The target is a bacterial protein of the peroxiredoxin family. Its site is largely helical, with one stretch rich in small and nonpolar side chains, another mixing nonpolar residues with acidic ones, and adjoining loops.

Target sequence: MQKKLSIISFSGDFDKLTAVFTLATGAAAVGYEVNIFFTFWGLNAIKKKQGRSFLGKSPLTKLFGFFMGGLKAAPVSRLNFGGISPKIFRSLMKKNNVATLEELVDSAKILEVNLYACEMAMHILGLNKEDFIPEVKDVLGVATFLKMADDGQTLFI

The starting design is a 69-residue minibinder: DRRFRILIFLARALLERLRENPGDRRIRRRAGKIARYIRRRLARFRPSRAVRAELERLAREIARVLRRQ

Predicted starting complex, target first:
């Protein structure tokens, strides 16, 4: 019998998105049907990276920019970092976080994790389906998603 | 090499499930996709010899079980 896991992905934070995709890929690897319903800030995880300016506005870039802005605005002294350059520190964080999430997202696509976008959240945020990667299977309302989730486990992250 | 740890973990999990249920069509399909993805990643990137060897071993073992039906 096919087990089902449905995940509501609300947050655009790296750690929350990493948790969403870690659970999704793990469940898919053991045979689950996995459905992810992206709503609000979670929608940024499925937006296309291309476009006129939105590389700087993706959730990954916003989170990175916020973190790097904080390092720039903070009193910056090599003594405060024990001799580690703030530039090297920022580079290490960017490489580790982005590479890990990217690999998890790629694996989710390969393992046939179904990606859905919340219709109401898209309307509120002014997004259209063409703003998303082509792997997004459909745009769903909450009622349709809840019917889809009825016979399985549901997680909100 | 850190980017490949996730792939190794998933391939191991899929191989284990495939060995337990070799006739499960969904697991067979996903295992086949992961094995092909491993080959594509190894063509584009050069992980350490140990990581490459483990990925190649996992891809070979998956292919072996898939041939047995």
């Amino acid at each position: 019998m096919q087990k089902k896991l449905s995940i509501i992905s609300f947050s655009g934070d790296f750690d929350k998105l990493t948790a969403v995709f870690t659970l999704a890929t793990g469940a898919a690897a053991v045979g689950y049907e996995v459905n992810i319903f992206f709503t609000f800030w979670g929608l940024n995880a499925i937006k296309k990276k291309q476009g006129r300016s939105f590389l700087g506005k993706s959730p990954l870039t916003k989170l990175f920019g916020f973190f790097m802005g904080g390092l720039k605005a903070a009193p910056v002294s090599r003594l405060n970092f024990g001799g580690i350059s703030p530039k090297i520190f920022r580079s290490l964080m960017k490489k580790n976080n982005v590479a890990t999430l990217e690999e998890l997202v790629d694996s989710a696509k390969i393992l046939e994790v179904n990606l859905y976008a919340c219709e109401m959240a898209m309307h509120i945020l002014g997004l259209n389906k063409e703003d998303f990667i082509p792997e997004v299977k459909d745009v769903l309302g909450v009622a349709t998603f809840l019917k889809m989730a009825d016979d399985g486990q549901t997680l909100f992250i | 090499d850190r980017r490949f740890r996730i792939l190794i973990f998933l391939a191991r999990a899929l191989l284990e499930r495939l060995r337990e249920n070799p006739g499960d069509r969904r697991i067979r399909r996903r295992a086949g996709k992961i094995a092909r993805y491993i080959r594509r990643r190894l063509a584009r990137f050069r992980p350490s010899r140990a990581v490459r060897a483990e990925l190649e071993r996992l891809a070979r073992e998956i292919a072996r079980v898939l041939r047995r039906q």

All structures and binding effects described here are computed, and none has been observed experimentally.

The binder presents two helices to the site. On the first, Ile6, Leu10 and Leu14 rest against target Leu104, Thr25, Leu111 and Ala29. The second, rich in basic residues, runs along the target from Glu112 to Glu103. Each step makes substitutions in the best design so far, the reference, and is compared with it.

With L10M and R30Y, the binder is predicted to hold the target less firmly. In the reference, binder Leu10 packs against target Thr25 and Leu111. Binder Arg30 hydrogen-bonds to the backbone of target Ala28, Tyr32 and Leu111 and forms a salt bridge with Glu112. Tyrosine lacks the charge and the spread of donors for that job, but the variant has no reliable pose, and either substitution could be responsible.

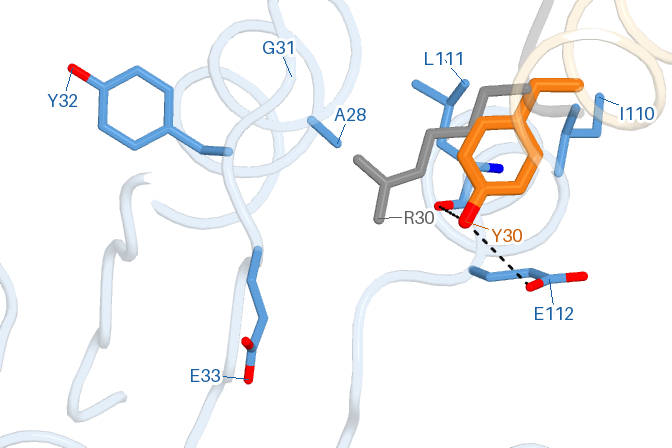
R30Y near target Ala28, Tyr32, Leu111 and Glu112, with the old side chain gray, the new one orange and the target's residues blue. In every panel, a dashed line is a polar contact in that particular model; the discussion ignores those that don't recur across predictions.

For K33W and Y37T, the takeaway is that predicted binding deteriorates sharply. Binder Lys33 lies on target Ile110 and pairs with Glu112, while binder Tyr37 covers Ile110 and hydrogen-bonds to Glu103 and Asp106. No dependable pose emerges. Tryptophan removes a charge and threonine has little of tyrosine's reach, so the second helix may lose its hold at both positions.

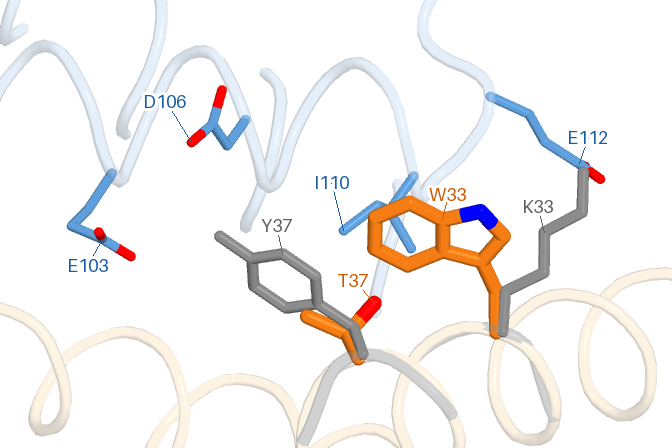
K33W and Y37T, laid onto the earlier pose, with target Glu103, Asp106, Ile110 and Glu112.

Should K33Y and I34F be made, recognition of the target is expected to improve. Binder Tyr33 still leans on target Glu112, though without lysine's salt bridge or its contact with Ile110. At binder position 34, isoleucine meets only target Leu111, whereas phenylalanine spreads across Ser107, Ile110 and Leu111. Binder Leu7 also comes to rest on target Glu103. I suspect the ring's broader coverage outweighs the lost charge pair, although the two substitutions are not separated. Both are carried into the new reference.

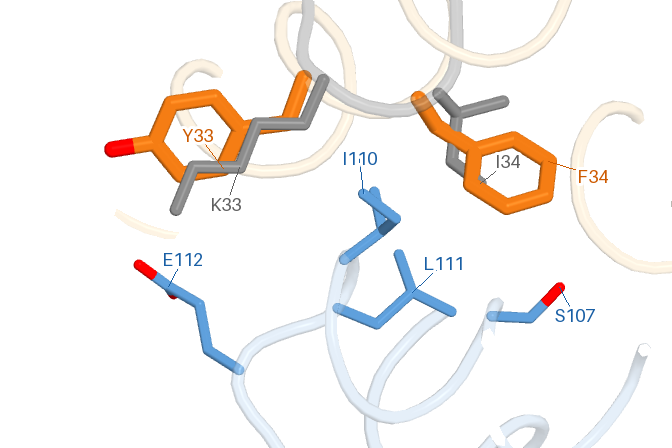
I34F and K33Y with target Ser107, Ile110, Leu111 and Glu112.

Checked in silico, A13M with R30H looks like a major downgrade. Binder Met13 packs on target Ala29 and Val30, which alanine only grazes. Binder His30 stays against target Leu111 and Glu112 and hydrogen-bonds to the latter, but arginine's backbone hydrogen bonds and salt bridge are gone. Binder Arg29 also stops packing on Glu112. The added packing, here and elsewhere, apparently cannot pay for that polar network.

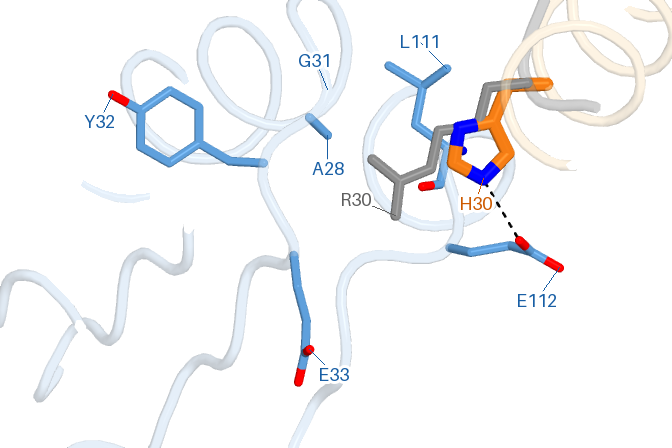
R30H with target Ala28, Tyr32, Leu111 and Glu112.

Predicted binding after R29F and R30E is far worse than that of the reference. Both binder arginines form salt bridges with target Glu112. The variant cannot be placed with confidence, but removing both positive charges and putting a carboxylate where it would face Glu112 and backbone carbonyls is a plausible cause.

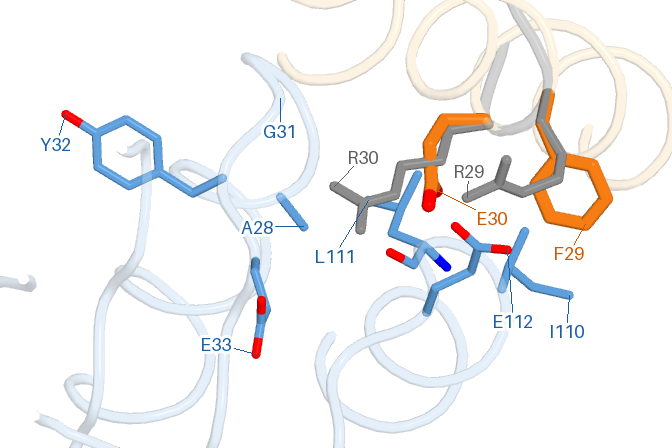
R30E and R29F, laid onto the earlier pose, with target Ala28, Tyr32, Leu111 and Glu112.

With I6L and L10S, the modelled binder holds the target much less firmly. The pose shifts: binder position 6 leaves target Thr100, Glu103 and Leu104 for Thr22 and Thr25, and binder Ser10 only brushes Thr25 and Ala29. Binder Phe9 and Ala13 find new contacts, but Arg3 and Leu7 leave target Glu103, and Arg17 loses its hydrogen bond to the backbone of target Val30. A small polar serine probably cannot seat the first helix as leucine does, though the change at position 6 may contribute.

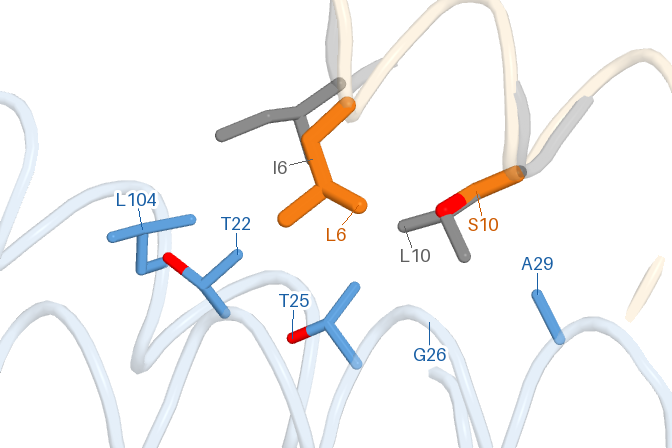
I6L and L10S, with the old binder laid onto the new pose, near target Thr22, Thr25, Ala29 and Leu104.

The computed takeaway for R29Q and R41V is that binding falls off steeply. These binder arginines pair with target Glu112 and Glu103, respectively, at opposite ends of the second helix's contact surface. Neither replacement can form a salt bridge, which may be why no convincing pose is found.

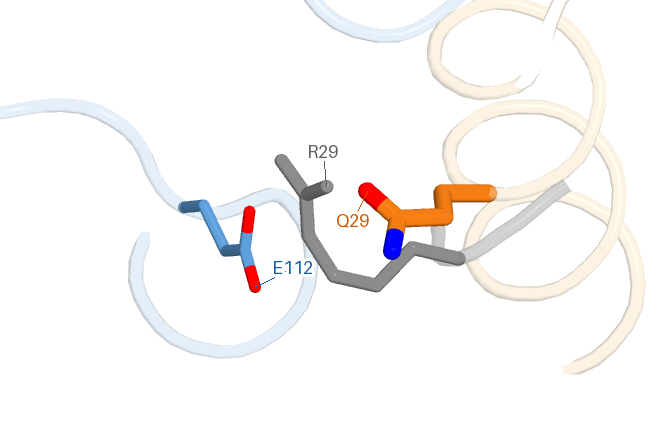
R29Q with target Glu112.

Should Y37L and R41Q be made, predicted recognition deteriorates badly. Binder Tyr37 and Arg41 both engage target Glu103, by a hydrogen bond and a salt bridge. Leucine has no hydroxyl and glutamine no charge, so that glutamate would be poorly served, though the pose is too uncertain to show it.

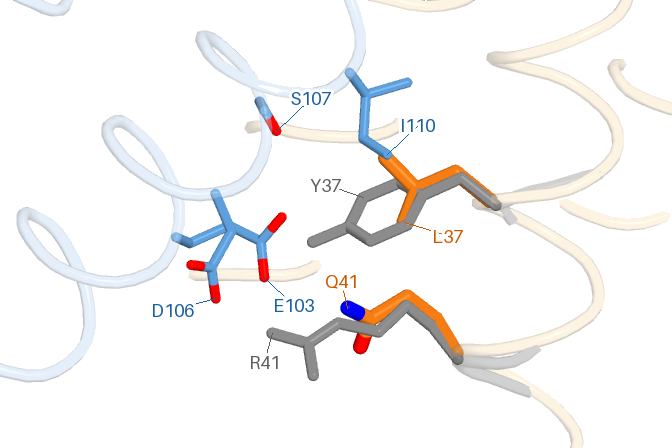
Y37L and R41Q, laid onto the earlier pose, with target Glu103, Asp106, Ser107 and Ile110.

R17D with R30F looks, in silico, like a severe downgrade. In the reference, binder Arg17 lies on target Val30 and hydrogen-bonds to its backbone, while binder Arg30 bonds to the backbone nearby. Neither aspartate nor phenylalanine can donate those bonds. There is no trustworthy pose, and the earlier results at position 30 make the phenylalanine a reasonable suspect.

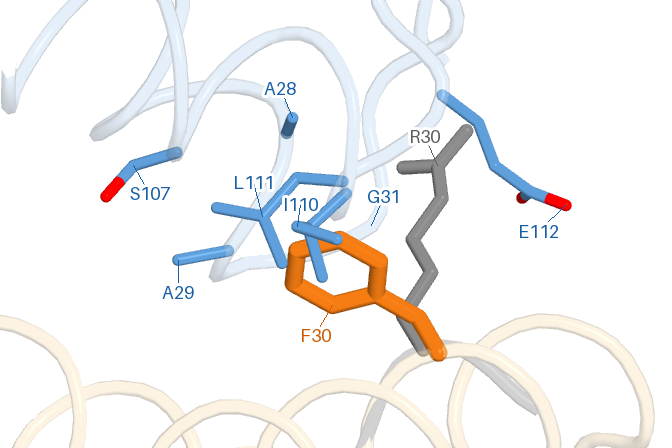
R30F, laid onto the earlier pose, with target Ala28, Gly31, Leu111 and Glu112.

After L10N and R41Q, binding is predicted to be far below that of the reference. Asparagine puts a polar amide where binder Leu10 meets target Thr25 and Leu111, and glutamine removes the charge facing target Glu103. Both seem unfavorable, and without a credible pose I cannot apportion the loss.

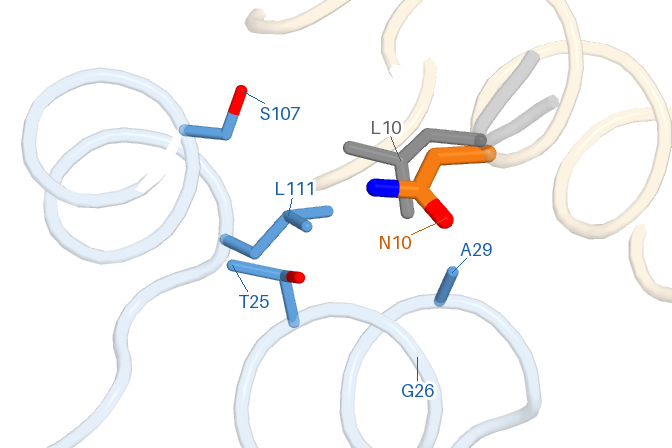
L10N with target Thr25, Ala29, Ser107 and Leu111.

With R30E and R41K, the binder is expected to grip the target much more weakly. Lysine at binder position 41 keeps a positive charge for target Glu103, while glutamate at position 30 reverses the charge facing target Glu112. The reversal is the likelier culprit, but the pose is unresolved and lysine is not shown to be harmless.

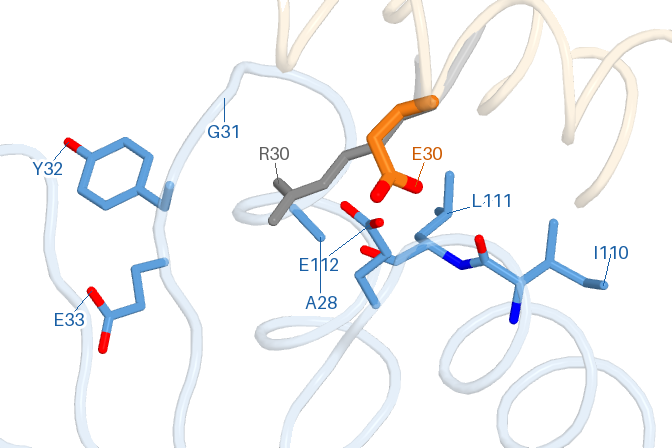
R30E, laid onto the earlier pose, with target Ala28, Tyr32, Leu111 and Glu112.

The takeaway for R29M and Y37L is a large drop in predicted binding. Methionine keeps much of the length of binder Arg29 but cannot pair with target Glu112. Leucine might still cover target Ile110 but cannot make binder Tyr37's hydrogen bond to Glu103. No firm pose results, which suggests that nonpolar bulk alone does not satisfy these glutamates.

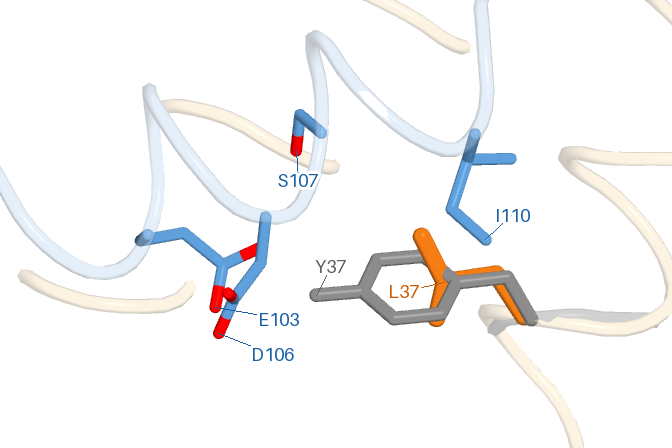
Y37L, laid onto the earlier pose, with target Glu103, Asp106, Ser107 and Ile110.

Should R26V and Y33R be made, the prediction is that recognition improves. Binder Val26 gives up arginine's hydrogen bond to the backbone of target Gly31 and only skims Gln2 and Gly31. Binder Arg33, however, does much more than tyrosine: it packs on target Ile110 and Glu112, restores the salt bridge with Glu112, and hydrogen-bonds to the backbone of Lys109 and Ile110. Carbonyls at the end of a helix are natural partners for a guanidinium group, so this is the likelier source of the gain. Both substitutions pass into the reference.

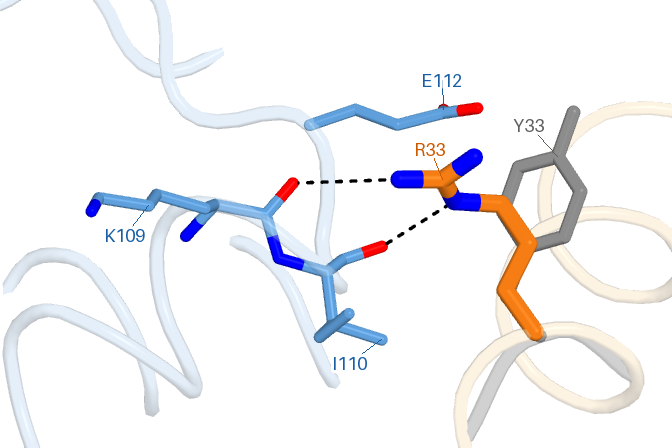
Y33R with target Lys109, Ile110 and Glu112.

Tested computationally, R2A with L10N looks like a downgrade. Binder Arg2 only grazes target Asn96 and Asn97, and alanine does as little at Thr100. Binder Asn10 scarcely reaches target Thr25 and Ser107 and no longer packs on Leu111, and binder Arg17 loses its hydrogen bond to target Val30. The missing leucine packing is the more apparent cause.

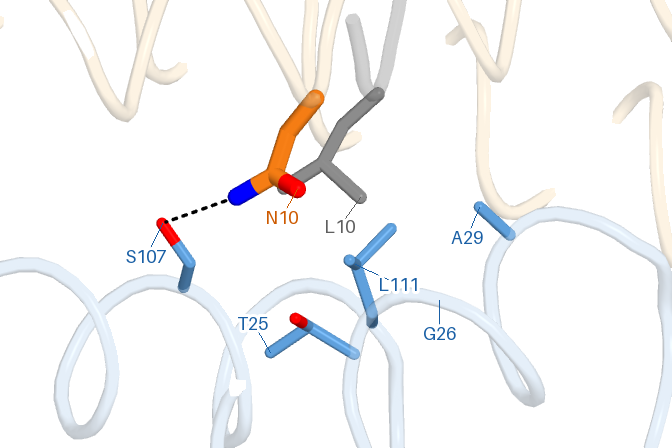
L10N with target Thr25, Ala29, Ser107 and Leu111.

Computed binding after R2M and Y37P is worse than that of the reference. Binder Met2 gains packing on target Thr100, but Pro37 makes no lasting contact, forfeiting tyrosine's hold on target Glu103 and Ile110. Binder Phe34 also leaves target Ser107. Proline lacks a backbone amide hydrogen and may additionally disturb the helix.

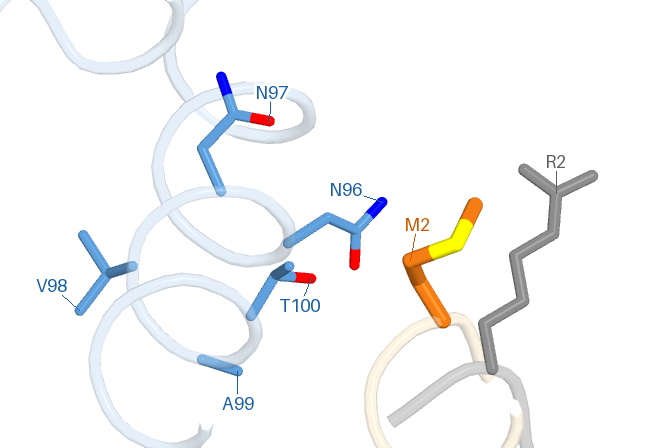
R2M with target Asn96, Asn97 and Thr100.

With R30T and F34L, the binder's predicted hold on the target is far weaker. Binder Thr30 still packs on target Leu111 and Glu112 but makes none of arginine's polar contacts, and binder Leu34 keeps only target Ile110. The first helix loses its packing on target Glu103 and its hydrogen bond to Val30. Scattered gains, including a bond from binder Tyr37 to target Asp106, seem unable to offset shrinking both central side chains.

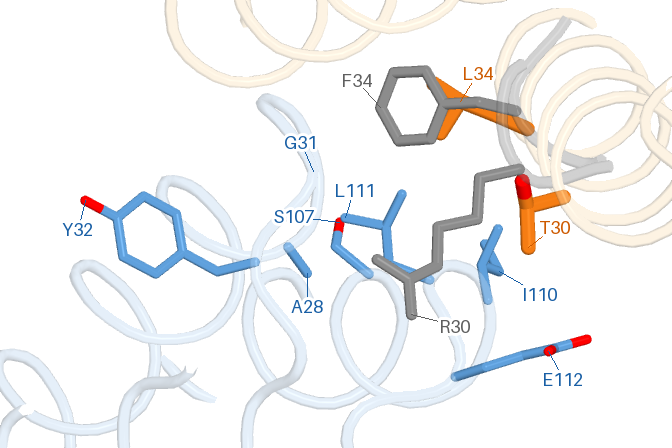
R30T and F34L with target Ala28, Tyr32, Ser107, Ile110, Leu111 and Glu112.

For R2A and F34I, the modelled takeaway is that binding deteriorates. Binder Ala2 now packs on target Asn97 and Val98, while the restored binder Ile34 touches only target Ile110. Binder Leu7 and Leu14 lose their packing on target Glu103 and Leu111, and binder Arg17 loses its hydrogen bond. This fits the idea that the ring at position 34 helps seat both helices, though R2A may share responsibility.

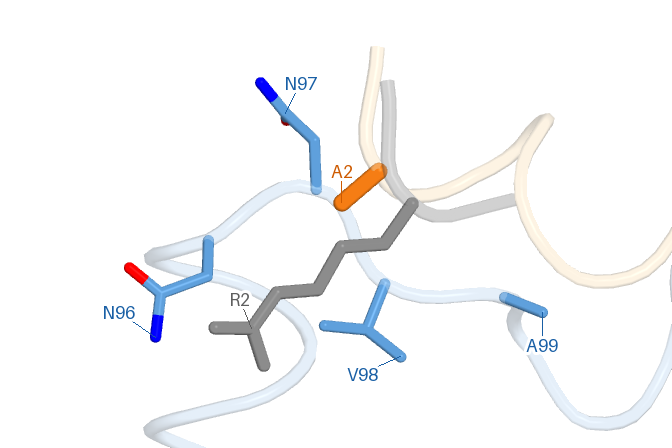
R2A with target Asn96, Asn97, Val98 and Ala99.

Should R3F and R17A be made, recognition is expected to decline. Binder Phe3 packs on target Glu103 and Leu104 but gives up arginine's salt bridge with Glu103. Binder Ala17 still meets target Val30, without the backbone hydrogen bond. Packing also slips at binder Leu7, Arg33 and Phe34, although Arg41 gains some on Glu103. Either the lost charge pair or the smaller side chain at position 17 could explain the result.

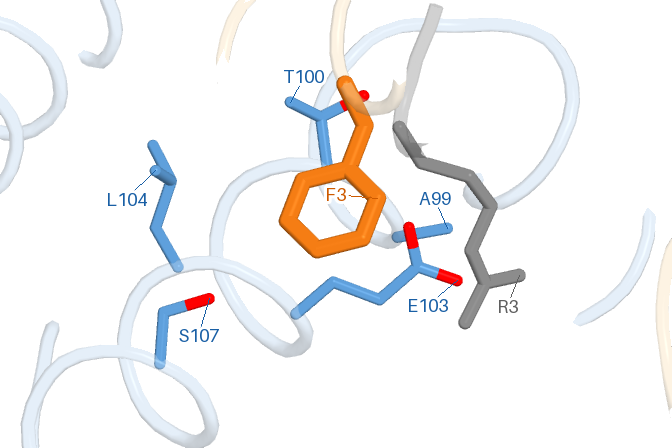
R3F with target Thr100, Glu103, Leu104 and Ser107.

Checked in silico, R17M with Q69H looks like a wash. Binder Met17 keeps the packing on target Val30 without the hydrogen bond, and binder position 69, in a loop, has no persistent target contact as either residue. That hydrogen bond therefore seems dispensable, at least when a long side chain remains. The reference stays as it is.

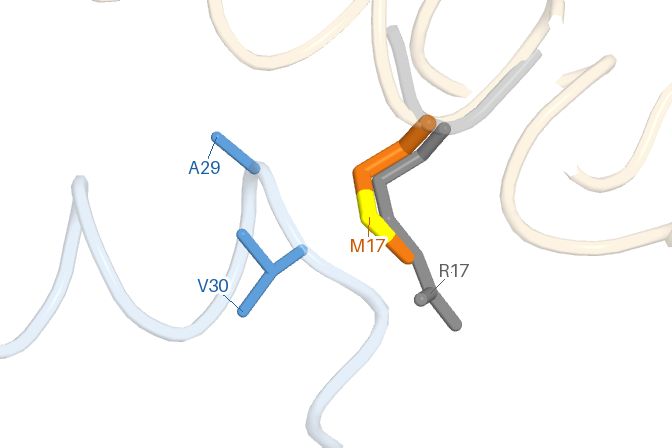
R17M with target Ala29 and Val30.

The best design overall carries R26V, K33R and I34F relative to the start. It has a confidently modelled interface and is predicted to bind far better than the starting design.

Final sequence: DRRFRILIFLARALLERLRENPGDRVIRRRAGRFARYIRRRLARFRPSRAVRAELERLAREIARVLRRQ

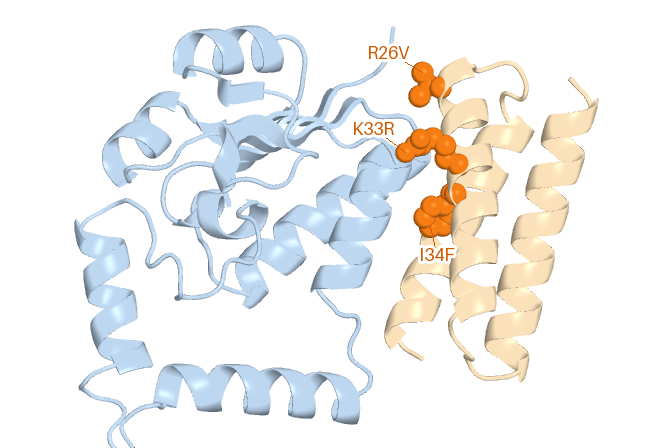
The whole final complex, with the target pale blue, the binder pale orange and the side chains that differ from the start as orange spheres.

What the predictions favor against this target is a nonpolar core bordered by long, positively charged side chains, with the caveat that every substitution is tested in a pair. The core is best served by leucine at binder position 10, against target Thr25 and Leu111, and phenylalanine at position 34, across Ser107, Ile110 and Leu111. Arginine at binder position 30 appears central, since it reaches both backbone carbonyls and target Glu112, and every variant replacing it fares worse. Arginines at binder positions 29 and 33 also pair with Glu112, the latter adding bonds to the target backbone. Around target Glu103, the favored binder residues are Arg3, Arg41 and Tyr37, whose ring also covers Ile110.

There appears to be more freedom at binder position 17, where methionine serves about as well as arginine, and at position 26, where valine is accommodated. The predictions argue against polar residues at position 10, smaller side chains at 34 or 37, an acid at 30, and trading the salt bridges to target Glu103 and Glu112 for neutral side chains without a compensating gain in the core.